# Side-chain changes in a nanobody against flagellar FliJ

The site considered here, on the flagellar protein FliJ from Campylobacterota, poses a problem of mixed chemistry. Its largely helical surface sets tyrosine, methionine and aliphatic side chains among glutamates, glutamines and lysines. A binder must cover the nonpolar patches without stranding their polar neighbours, which lose hydrogen bonds to water when buried.

Target sequence: MIKEIHVKQIRIRYIRVLEKFFTRTVSLLKLENFDHELFKKRTLKNYEEMQKAEEIELYSSYMTDVKNFIEKTMQFVNEHSKTFENERAILLKDANLLQKEKKSQSYSKDKHKHKKFNDEY

Starting nanobody (VHH): QVQLQESGGGLVQAGGSLRLSCAASGHTKNIFNGGWFRQAPGKEREFVGAINLMLGRTSYADSVKDRFTISRDNAKNTVYLEMNNLKPEDTAVYYCAAFRFPGPSAKKESDAKYWGQGTQVTVSS

Computed backbone of the complex, before any changes:
């Protein structure tokens, strides 16, 4: 029981950290005066903060897609593109699809009325 | 596609030192963590340590953290495992692993995308 509560707390914190990275990245991408050097700098800072969380297995397709978004974001930052315009457009499109996916999972309670705790989010 | 090539294994007396290398080739821009695992005869493969290739942050299993050091040379796409004060219990096949996801740690072998073939380390008493 105590071990199960601890595991649940770790998983919730990890999901929250991954989604925080996602929402911060979207906010930076949507800035009216987008600056790719500032985006890369802020994204690296957000990446460092994400690295402080304890990693744990996640099972939902939504969280898999969040992880894939994070991977693509960091891959683009690491590639040192001069303009980042194509990368920005790709990430914004992916973010929109991911936001729609989250909304669909929230309304899928009729499909998964008793979701597993470790995938709840 | 990424290939990992290990080198530096061998026979060493207890108290001695070895440095293992793991050279990566291919499409390495998608590799965010490098890790070392080991498997002693009759045992499960276990985590030894890892390094975040962007930040340089390292982590270690408790059994090795004061004796082993992981470092990187990003220009050579190479990760190193420096092993000091070796004990007979360190005898194992050592594997390097590469991880694509930029998560907080690279401790789970199931998360590794690419593996080296392994190099034998034997520590005699």
């Amino acid at each position: 029981m105590i071990k199960e509560i601890h595991v649940k707390q770790i998983r919730i914190r990890y999901i929250r950290v991954l989604e925080k990275f996602f929402t911060r990245t979207v906010s930076l991408l949507k800035l009216e005066n987008f600056d790719h050097e500032l985006f890369k700098k802020r994204t690296l800072k957000n990446y460092e903060e994400m690295q402080k969380a304890e990693e744990i297995e996640l099972y939902s397709s939504y969280m898999t897609d969040v992880k894939n978004f994070i991977e693509k974001t960091m891959q683009f930052v690491n590639e040192h593109s001069k303009t980042f315009e194509n990368e920005r457009a790709i990430l914004l499109k992916d973010a929109n699809l991911l936001q729609k996916e989250k909304k669909s999972q929230s309304y899928s309670k009729d499909k998964h009325k008793h979701k597993k705790f470790n995938d709840e989010y | 596609q990424v290939q990992l090539q290990e080198s530096g294994g061998g026979l060493v007396q207890a108290g001695g030192s070895l440095r293992l290398s793991c050279a990566a080739s291919g499409h390495t821009k998608n590799i965010f963590n490098g890790g070392w695992f080991r498997q002693a005869p009759g045992k499960e493969r276990e985590f030894v340590g890892a390094i975040n290739l962007m930040l340089g942050r390292t982590s270690y299993a408790d059994s090795v953290k004061d004796r082993f050091t992981i470092s990187r040379d990003n220009a050579k796409n190479t990760v190193y495992l420096e092993m000091n004060n070796l004990k007979p219990e360190d005898t194992a096949v050592y594997y390097c692993a590469a991880f694509r996801f930029p998560g907080p740690s690279a401790k789970k072998e199931s998360d590794a995308k690419y593996w080296g073939q392994g190099t034998q380390v034997t520590v005699s008493s």

Residues are numbered sequentially along each chain, not by an antibody scheme. All structures are models, and whether a change strengthens binding, weakens it or leaves it alone is decided by computation, not measurement.

In the starting model, the binder's CDR1 lies against target M74 and Q75, and CDR2 against target Y47, E48 and Q51. CDR3 runs from target K67, I70 and E71 towards Y14 and the loop containing E55. Each step applies several changes to the incumbent, the best design so far, and is compared with it. Changed positions always belong to the binder.

## Step 1: F32I and L55N

F32I in CDR1 and L55N in CDR2 are together predicted to be deleterious. In the incumbent, F32 rests against target M74 and Q75, while L55 covers target Y47, E48 and Q51. The variant cannot be placed reliably. Removing a ring and exchanging leucine for an amide both plausibly reduce nonpolar burial. The starting design remains the incumbent.

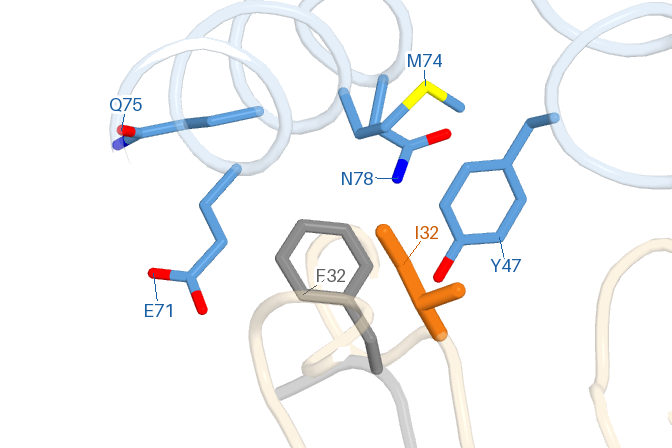
F32I near target M74 and Q75, with the old side chain gray, the new one orange and target residues blue. Throughout, dashed lines are the polar contacts of just the one model drawn; the text goes by what most predictions agree on, which may be fewer bonds.

## Step 2: R57N and G103R

With R57N in CDR2 and G103R in CDR3, predicted binding is weaker. R57 only grazes target E48, Q51 and K52, whereas the G103 backbone hydrogen-bonds to target Q51. No dependable binding mode emerges. A long, charged side chain may be hard to accommodate at 103, but neither change is isolated, and both are dropped.

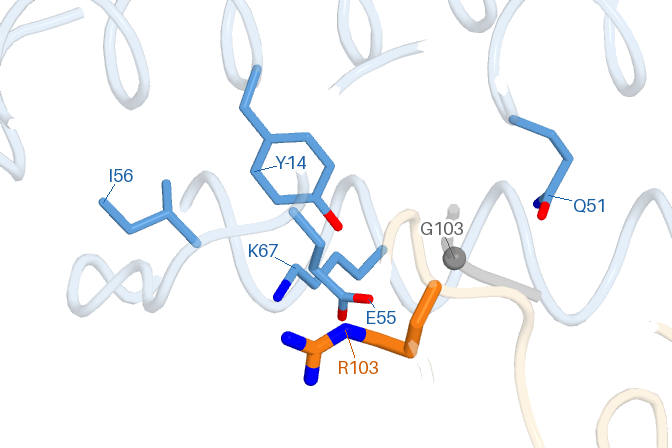
G103R near target Y14, Q51 and E55, with the variant laid onto the earlier design's pose.

## Step 3: N30L and L55Y

The predicted effect of N30L in CDR1 with L55Y is negative. N30 lies against target Q75 and hydrogen-bonds to it, which a leucine side chain cannot do. Tyrosine may also be too bulky for the place L55 occupies against target Y47, E48 and Q51. The variant's position is too uncertain to check either idea, and the incumbent stands.

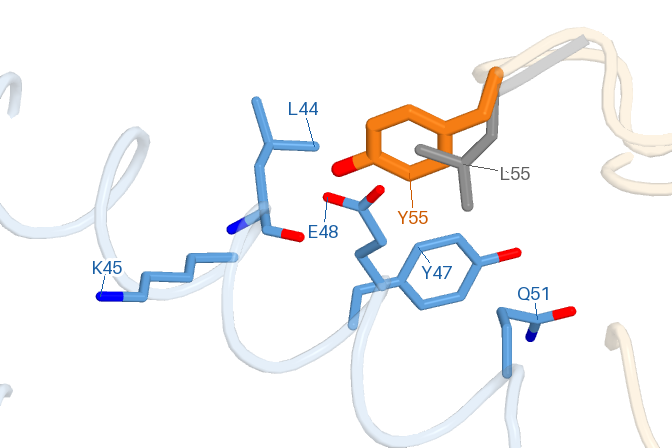
L55Y near target Y47, E48 and Q51, with the variant superposed on the earlier design's pose.

## Step 4: N52I and F101T

When N52I in CDR2 accompanies F101T in CDR3, the modelled interface deteriorates. N52 hydrogen-bonds to target Y47 and Q51, and F101 leans on target K67 and I70. Isoleucine cannot supply the amide's bonds, and threonine offers less surface than phenylalanine. Without a reliable complex it is unclear which matters, and the pair is discarded.

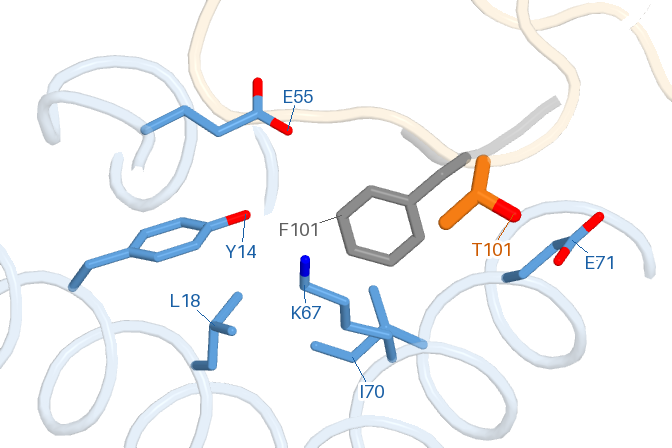
F101T near target K67 and I70, with the variant overlaid on the earlier design's pose.

## Step 5: G103F and P104L

The adjacent CDR3 changes G103F and P104L are predicted to be beneficial. Previously G103 bonds to target Q51 through its backbone, and P104 contacts target Y14, Q51, A53 and E55. Now the pose shifts, and F103 nestles among target L18, M50, E55, K67 and I70. L104 makes a backbone hydrogen bond to target E55, and binder F32 gains contact with target N78.

Burying a ring against leucine, methionine and isoleucine is a likely source of the gain, although removing proline also frees the backbone. This variant becomes the incumbent.

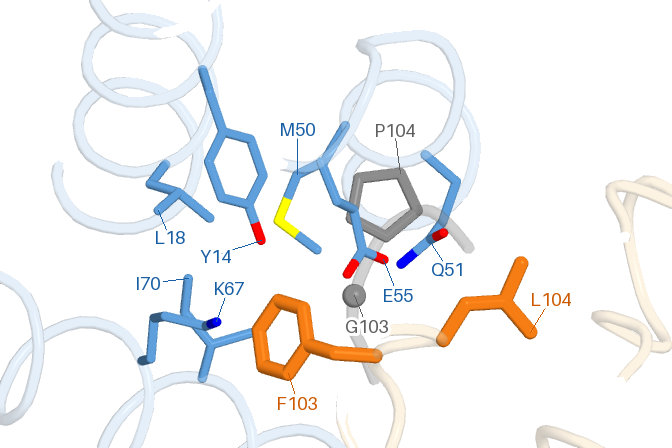
G103F and P104L with target L18, M50, E55, K67 and I70.

## Step 6: S105R and A106H

S105R and A106H, both in CDR3, have a strongly negative predicted effect. S105 hydrogen-bonds to target E55 through backbone and side chain, while A106 has no persistent partner. Arginine might seem a good match for glutamate, yet the variant finds no trustworthy pose. The short hydroxyl may fit where a long cation does not, or histidine may disturb the loop. Neither is kept.

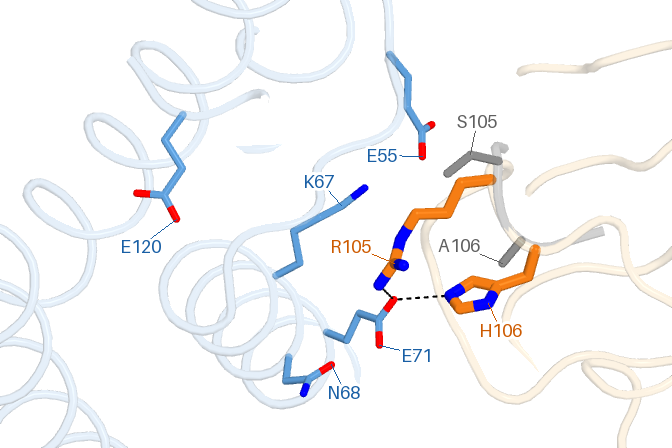
S105R and A106H with target E55, K67, N68 and E71.

## Step 7: K29R and F101T

Combining K29R in CDR1 with F101T makes predicted binding much stronger. R29 retains lysine's backbone hydrogen bond to target N78 and adds contact with target H80. F101 lies against target E71, whereas T101 merely brushes E71 and Q75. Binder N30 also regains its hydrogen bond to target Q75.

F101T belonged to a losing pair in step 4, but its companion and the pose now differ. With F103 against target K67 and I70, the ring at 101 may be dispensable. Both changes are carried forward.

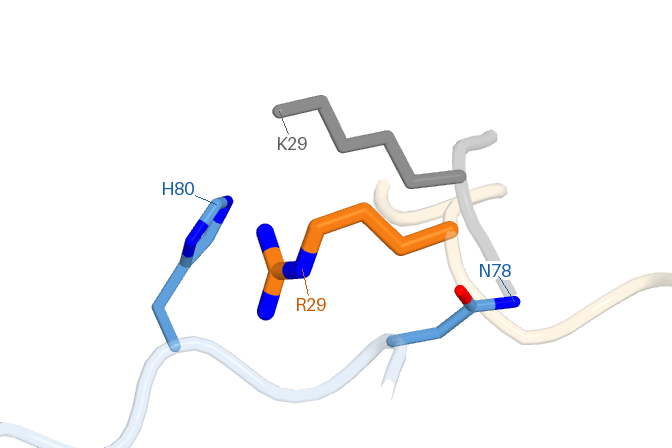
K29R beside target N78 and H80.

## Step 8: N30S, M54I, R100E and T101Y

The set N30S, M54I, R100E and T101Y is predicted to be highly deleterious. S30 loses asparagine's hold on target Q75. In CDR3, E100 gives up arginine's hydrogen bonds to Q75 and brings a negative charge near target E71. In CDR2, I54 keeps methionine's contact with target Y47 but not L44, and binder F103 leaves target E55. Y101 does hydrogen-bond to target K67 and contact E71, apparently too little to compensate. The incumbent is retained.

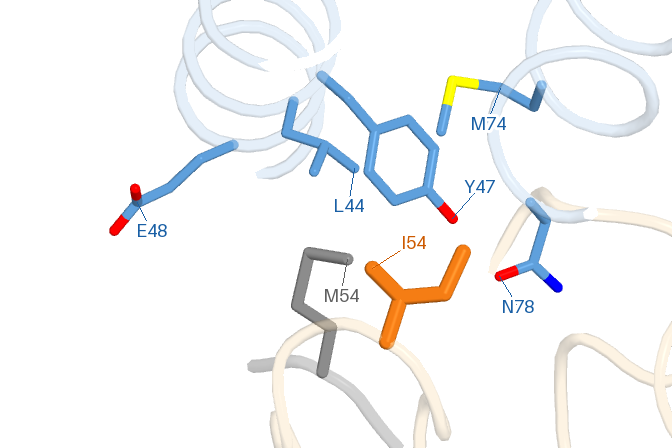
M54I with target L44, Y47 and M74.

## Step 9: N30D and F103N

With N30D and F103N, the modelled interface deteriorates sharply, and the variant has no reliable placement. Aspartate lacks the donor group that N30 can offer target Q75. Asparagine at 103 puts a small, polar group where the ring covers target L18, M50 and I70. Either could be costly, and both are rejected.

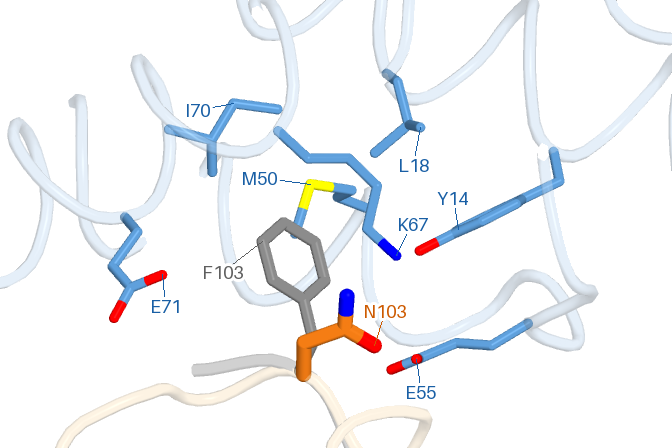
F103N near target L18, M50 and I70, with the variant laid onto the earlier design's pose.

## Step 10: M54F and A106S

Predicted binding is weaker after M54F and A106S. M54 touches target L44 and Y47, while F54 touches only Y47. Neither alanine nor serine at 106 engages the target consistently. In this pose the rigid ring may fit less well than flexible methionine, though an indirect effect of serine remains possible. The incumbent is unchanged.

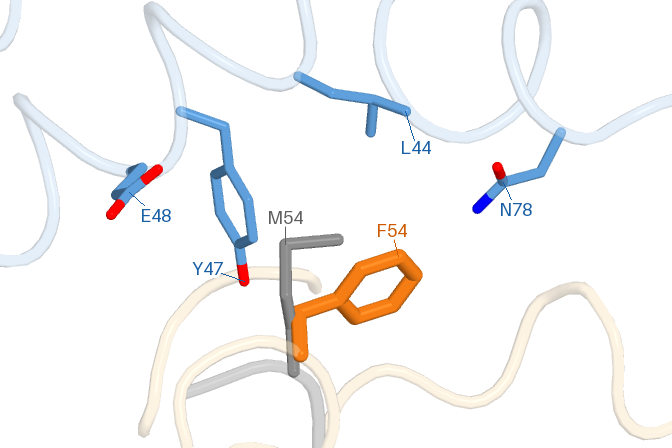
M54F with target L44, Y47 and N78.

## Step 11: N30G and P102L

N30G with the CDR3 change P102L has a negative predicted effect. L102 keeps proline's contacts with target Y47, E71 and M74 and adds I70, while its backbone hydrogen bond moves from Y47 to E71. However, G30 no longer engages target Q75, and binder R100 loses its backbone bond to the same residue. The losses at Q75 may outweigh the added nonpolar contact. The pair is not adopted.

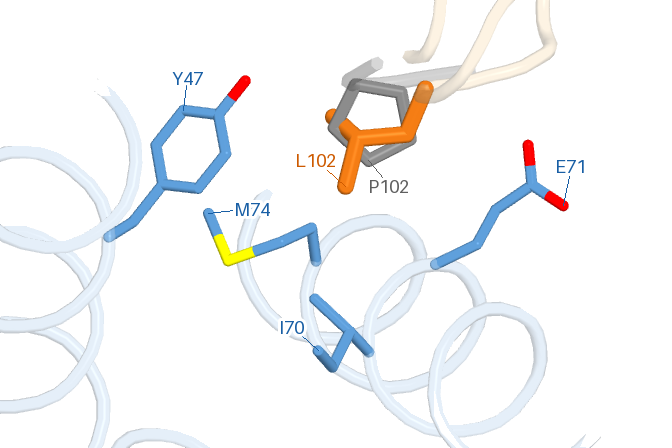
P102L among target Y47, I70, E71 and M74.

## Step 12: N30G, N52L, M54F and F103K

Together, N30G, N52L, M54F and F103K are predicted to be severely deleterious. The set removes the amides that bond to target Q75 and Y47, replaces the methionine against target L44 and Y47, and puts a charge where F103 meets nonpolar residues. The model cannot settle on a complex, so the loss cannot be apportioned. The incumbent stays.

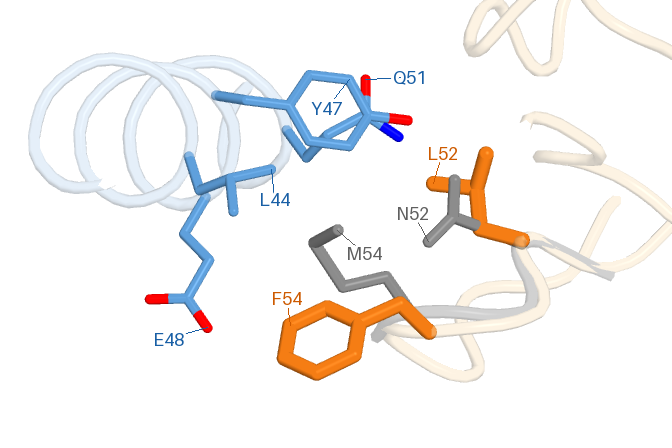
M54F and N52L near target L44, Y47 and Q51, with the variant superposed on the earlier design's pose.

## Step 13: F32L and T101V

F32L and T101V leave predicted binding much weaker, with no credible pose. F32 rests on target M74 and N78, whereas T101 is at the margin of target E71 and Q75. As in step 1, an aliphatic side chain may be a poor substitute for the flat ring at 32, though losing the threonine hydroxyl could contribute. Both changes are set aside.

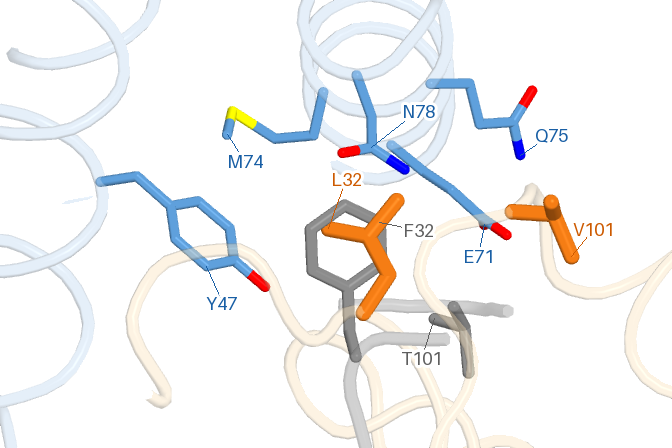
F32L and T101V with target E71, M74, Q75 and N78.

## Step 14: N30Y and T101R

The predicted effect of N30Y with T101R is strongly negative. Y30 still touches target Q75 but lacks asparagine's hydrogen bond, and R101 lies against target E71 without forming a salt bridge. Binder M54 gains target N78, but R100 loses its backbone bond to target Q75, F103 leaves target E55, and S105 loses a hydrogen bond to it. The larger side chains seem to unsettle the surrounding polar network, and neither is retained.

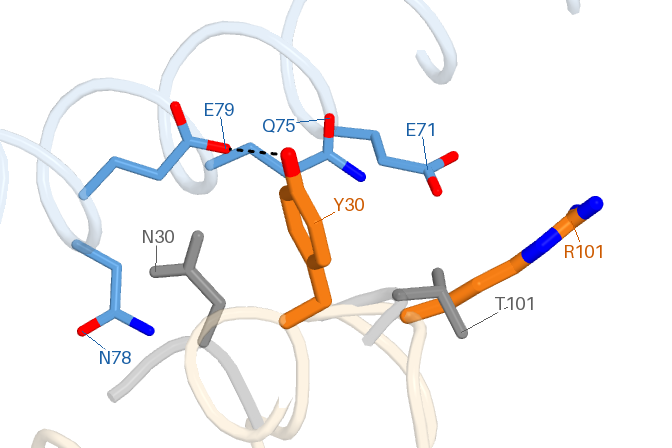
N30Y and T101R with target E71, Q75 and N78.

## Step 15: F32Y and P102R

On introducing F32Y and P102R, the modelled interface deteriorates greatly, and the binder's placement becomes uncertain. Tyrosine adds a hydroxyl to the ring that meets target M74 and N78. Arginine brings a charge to where P102 sits against target Y47, E71 and M74. Burying either polar group could be unfavorable, even with a glutamate nearby. The incumbent holds.

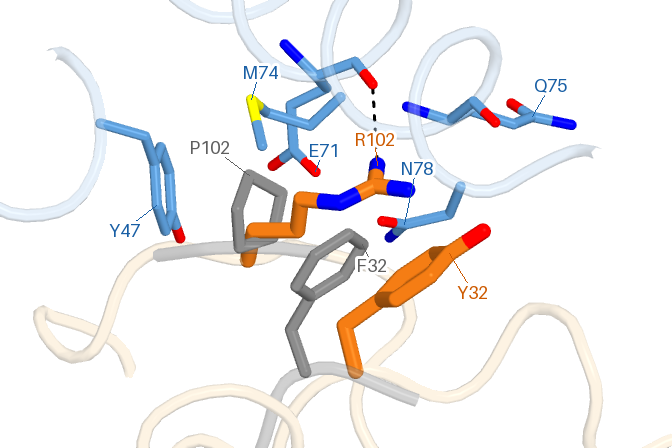
P102R and F32Y with target Y47, E71 and M74.

## Step 16: R100L and P102L

R100L with P102L is predicted to be deleterious. L102 preserves proline's nonpolar contacts and makes backbone bonds to target Q51 and E71 instead of Y47. Binder R57 gains a salt bridge to target E48, and T101 and F103 engage target E71. Against this, L100 loses arginine's bonds to target Q75, and N30 loses its own, while F32 leaves target N78 and F103 leaves target E55. As in step 11, loosening around Q75 may explain the result. The variant is discarded.

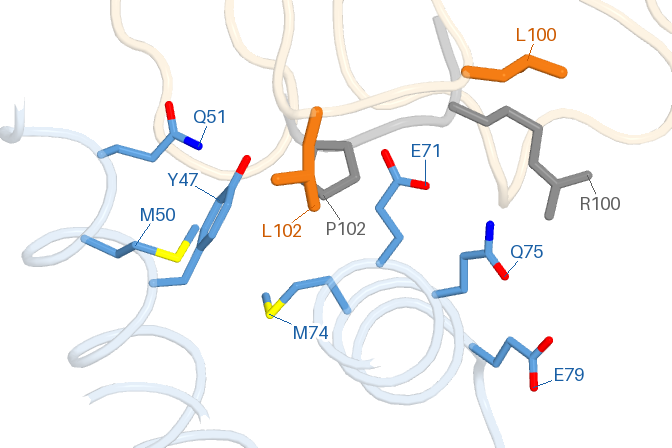
P102L and R100L with target Y47, Q51, E71, M74 and Q75.

## Step 17: M54F, R57I, P102L and E109L

With M54F, R57I, P102L and E109L, the modelled interface improves. The pose shifts, and F54 trades methionine's contact with target L44 for M74 and N78 while keeping Y47. I57 rests on target Q51, replacing arginine's hydrogen bonds to the target backbone at Q51, K52 and A53. L102 contacts target Y47 and I70 and makes backbone bonds to Y47 and E55. Position 109 in CDR3 has no lasting contact before or after.

Binder F32, N52 and L55 gain contact with target E71, Y47 and L44, respectively. R29 loses its backbone bond to target N78, F32 leaves target M74, and N30 no longer lies closely against target Q75.

M54F and P102L have so far appeared only in losing sets. Their fit may depend on the shifted pose, but no single change can be credited. All four enter the incumbent.

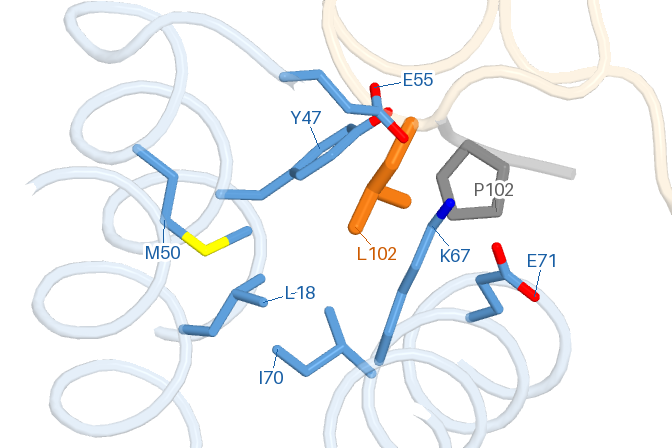
P102L with target Y47, M50, E55, K67 and I70.

## Step 18: F103L and L109K

The predicted effect of F103L and L109K is positive. L103 keeps the ring's contacts with target Y14, M50, Q51, A53 and E55, and its backbone bond to E55, giving up only V17. Binder L102 now reaches target K67, S105 bonds to the backbone of target E55, and A106 settles against that residue. The smaller leucine may let the loop sit closer. K109 makes no consistent contact, so the contacts do not explain any part it plays. Both changes are kept.

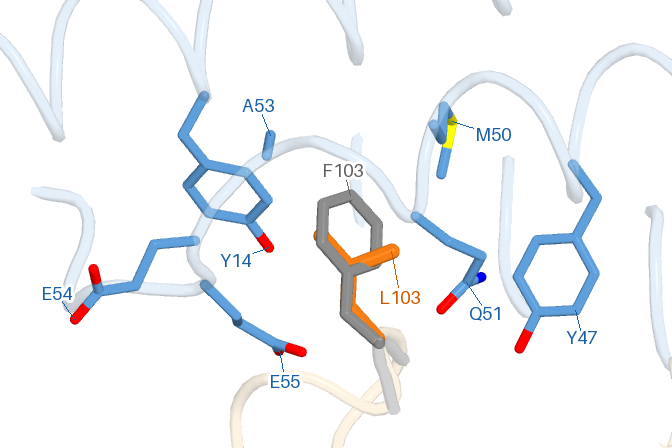
F103L among target Y14, M50, Q51, A53 and E55.

## The final design

The variant from step 18 is the best overall, with a confidently modelled interface and much stronger predicted binding than the start. It carries K29R, M54F, R57I, F101T, P102L, G103L, P104L and E109K.

Final sequence: QVQLQESGGGLVQAGGSLRLSCAASGHTRNIFNGGWFRQAPGKEREFVGAINLFLGITSYADSVKDRFTISRDNAKNTVYLEMNNLKPEDTAVYYCAAFRTLLLSAKKKSDAKYWGQGTQVTVSS

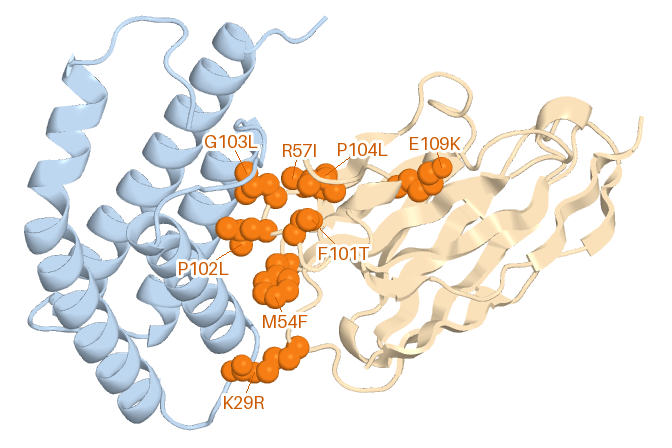
The whole final complex, with the target pale blue, the binder pale orange and side chains that differ from the start shown as orange spheres.

## What this target wants from a binder

The predictions favor a nonpolar centre bordered by hydrogen bonds. In CDR3, leucine at 102 covers target Y47, M50, K67 and I70, and position 103 suits leucine or phenylalanine near target M50. The backbone of this loop bonds to target Y47, Q51 and E55, with the small S105 hydroxyl reaching the backbone of target A53 and E55. In CDR2, F54, L55 and I57 cover the surface around target Y47 and Q51, while N52 supplies a hydrogen bond to Y47.

In CDR1, the models favor phenylalanine at 32 and asparagine at 30, both beside target Q75. R29 also hydrogen-bonds to Q75 and forms a salt bridge with target E79. Every set that replaces N30, F32, N52, L55 or R100 fares worse.

The predictions argue against charged or polar side chains at 102 and 103, against bulk at 105 and 106, and against trading bonds to target Q75 for contacts elsewhere. Because changes are always tested in groups, these preferences are inferences, and those at 54, 101 and 102 in particular appear to depend on the pose and the accompanying changes.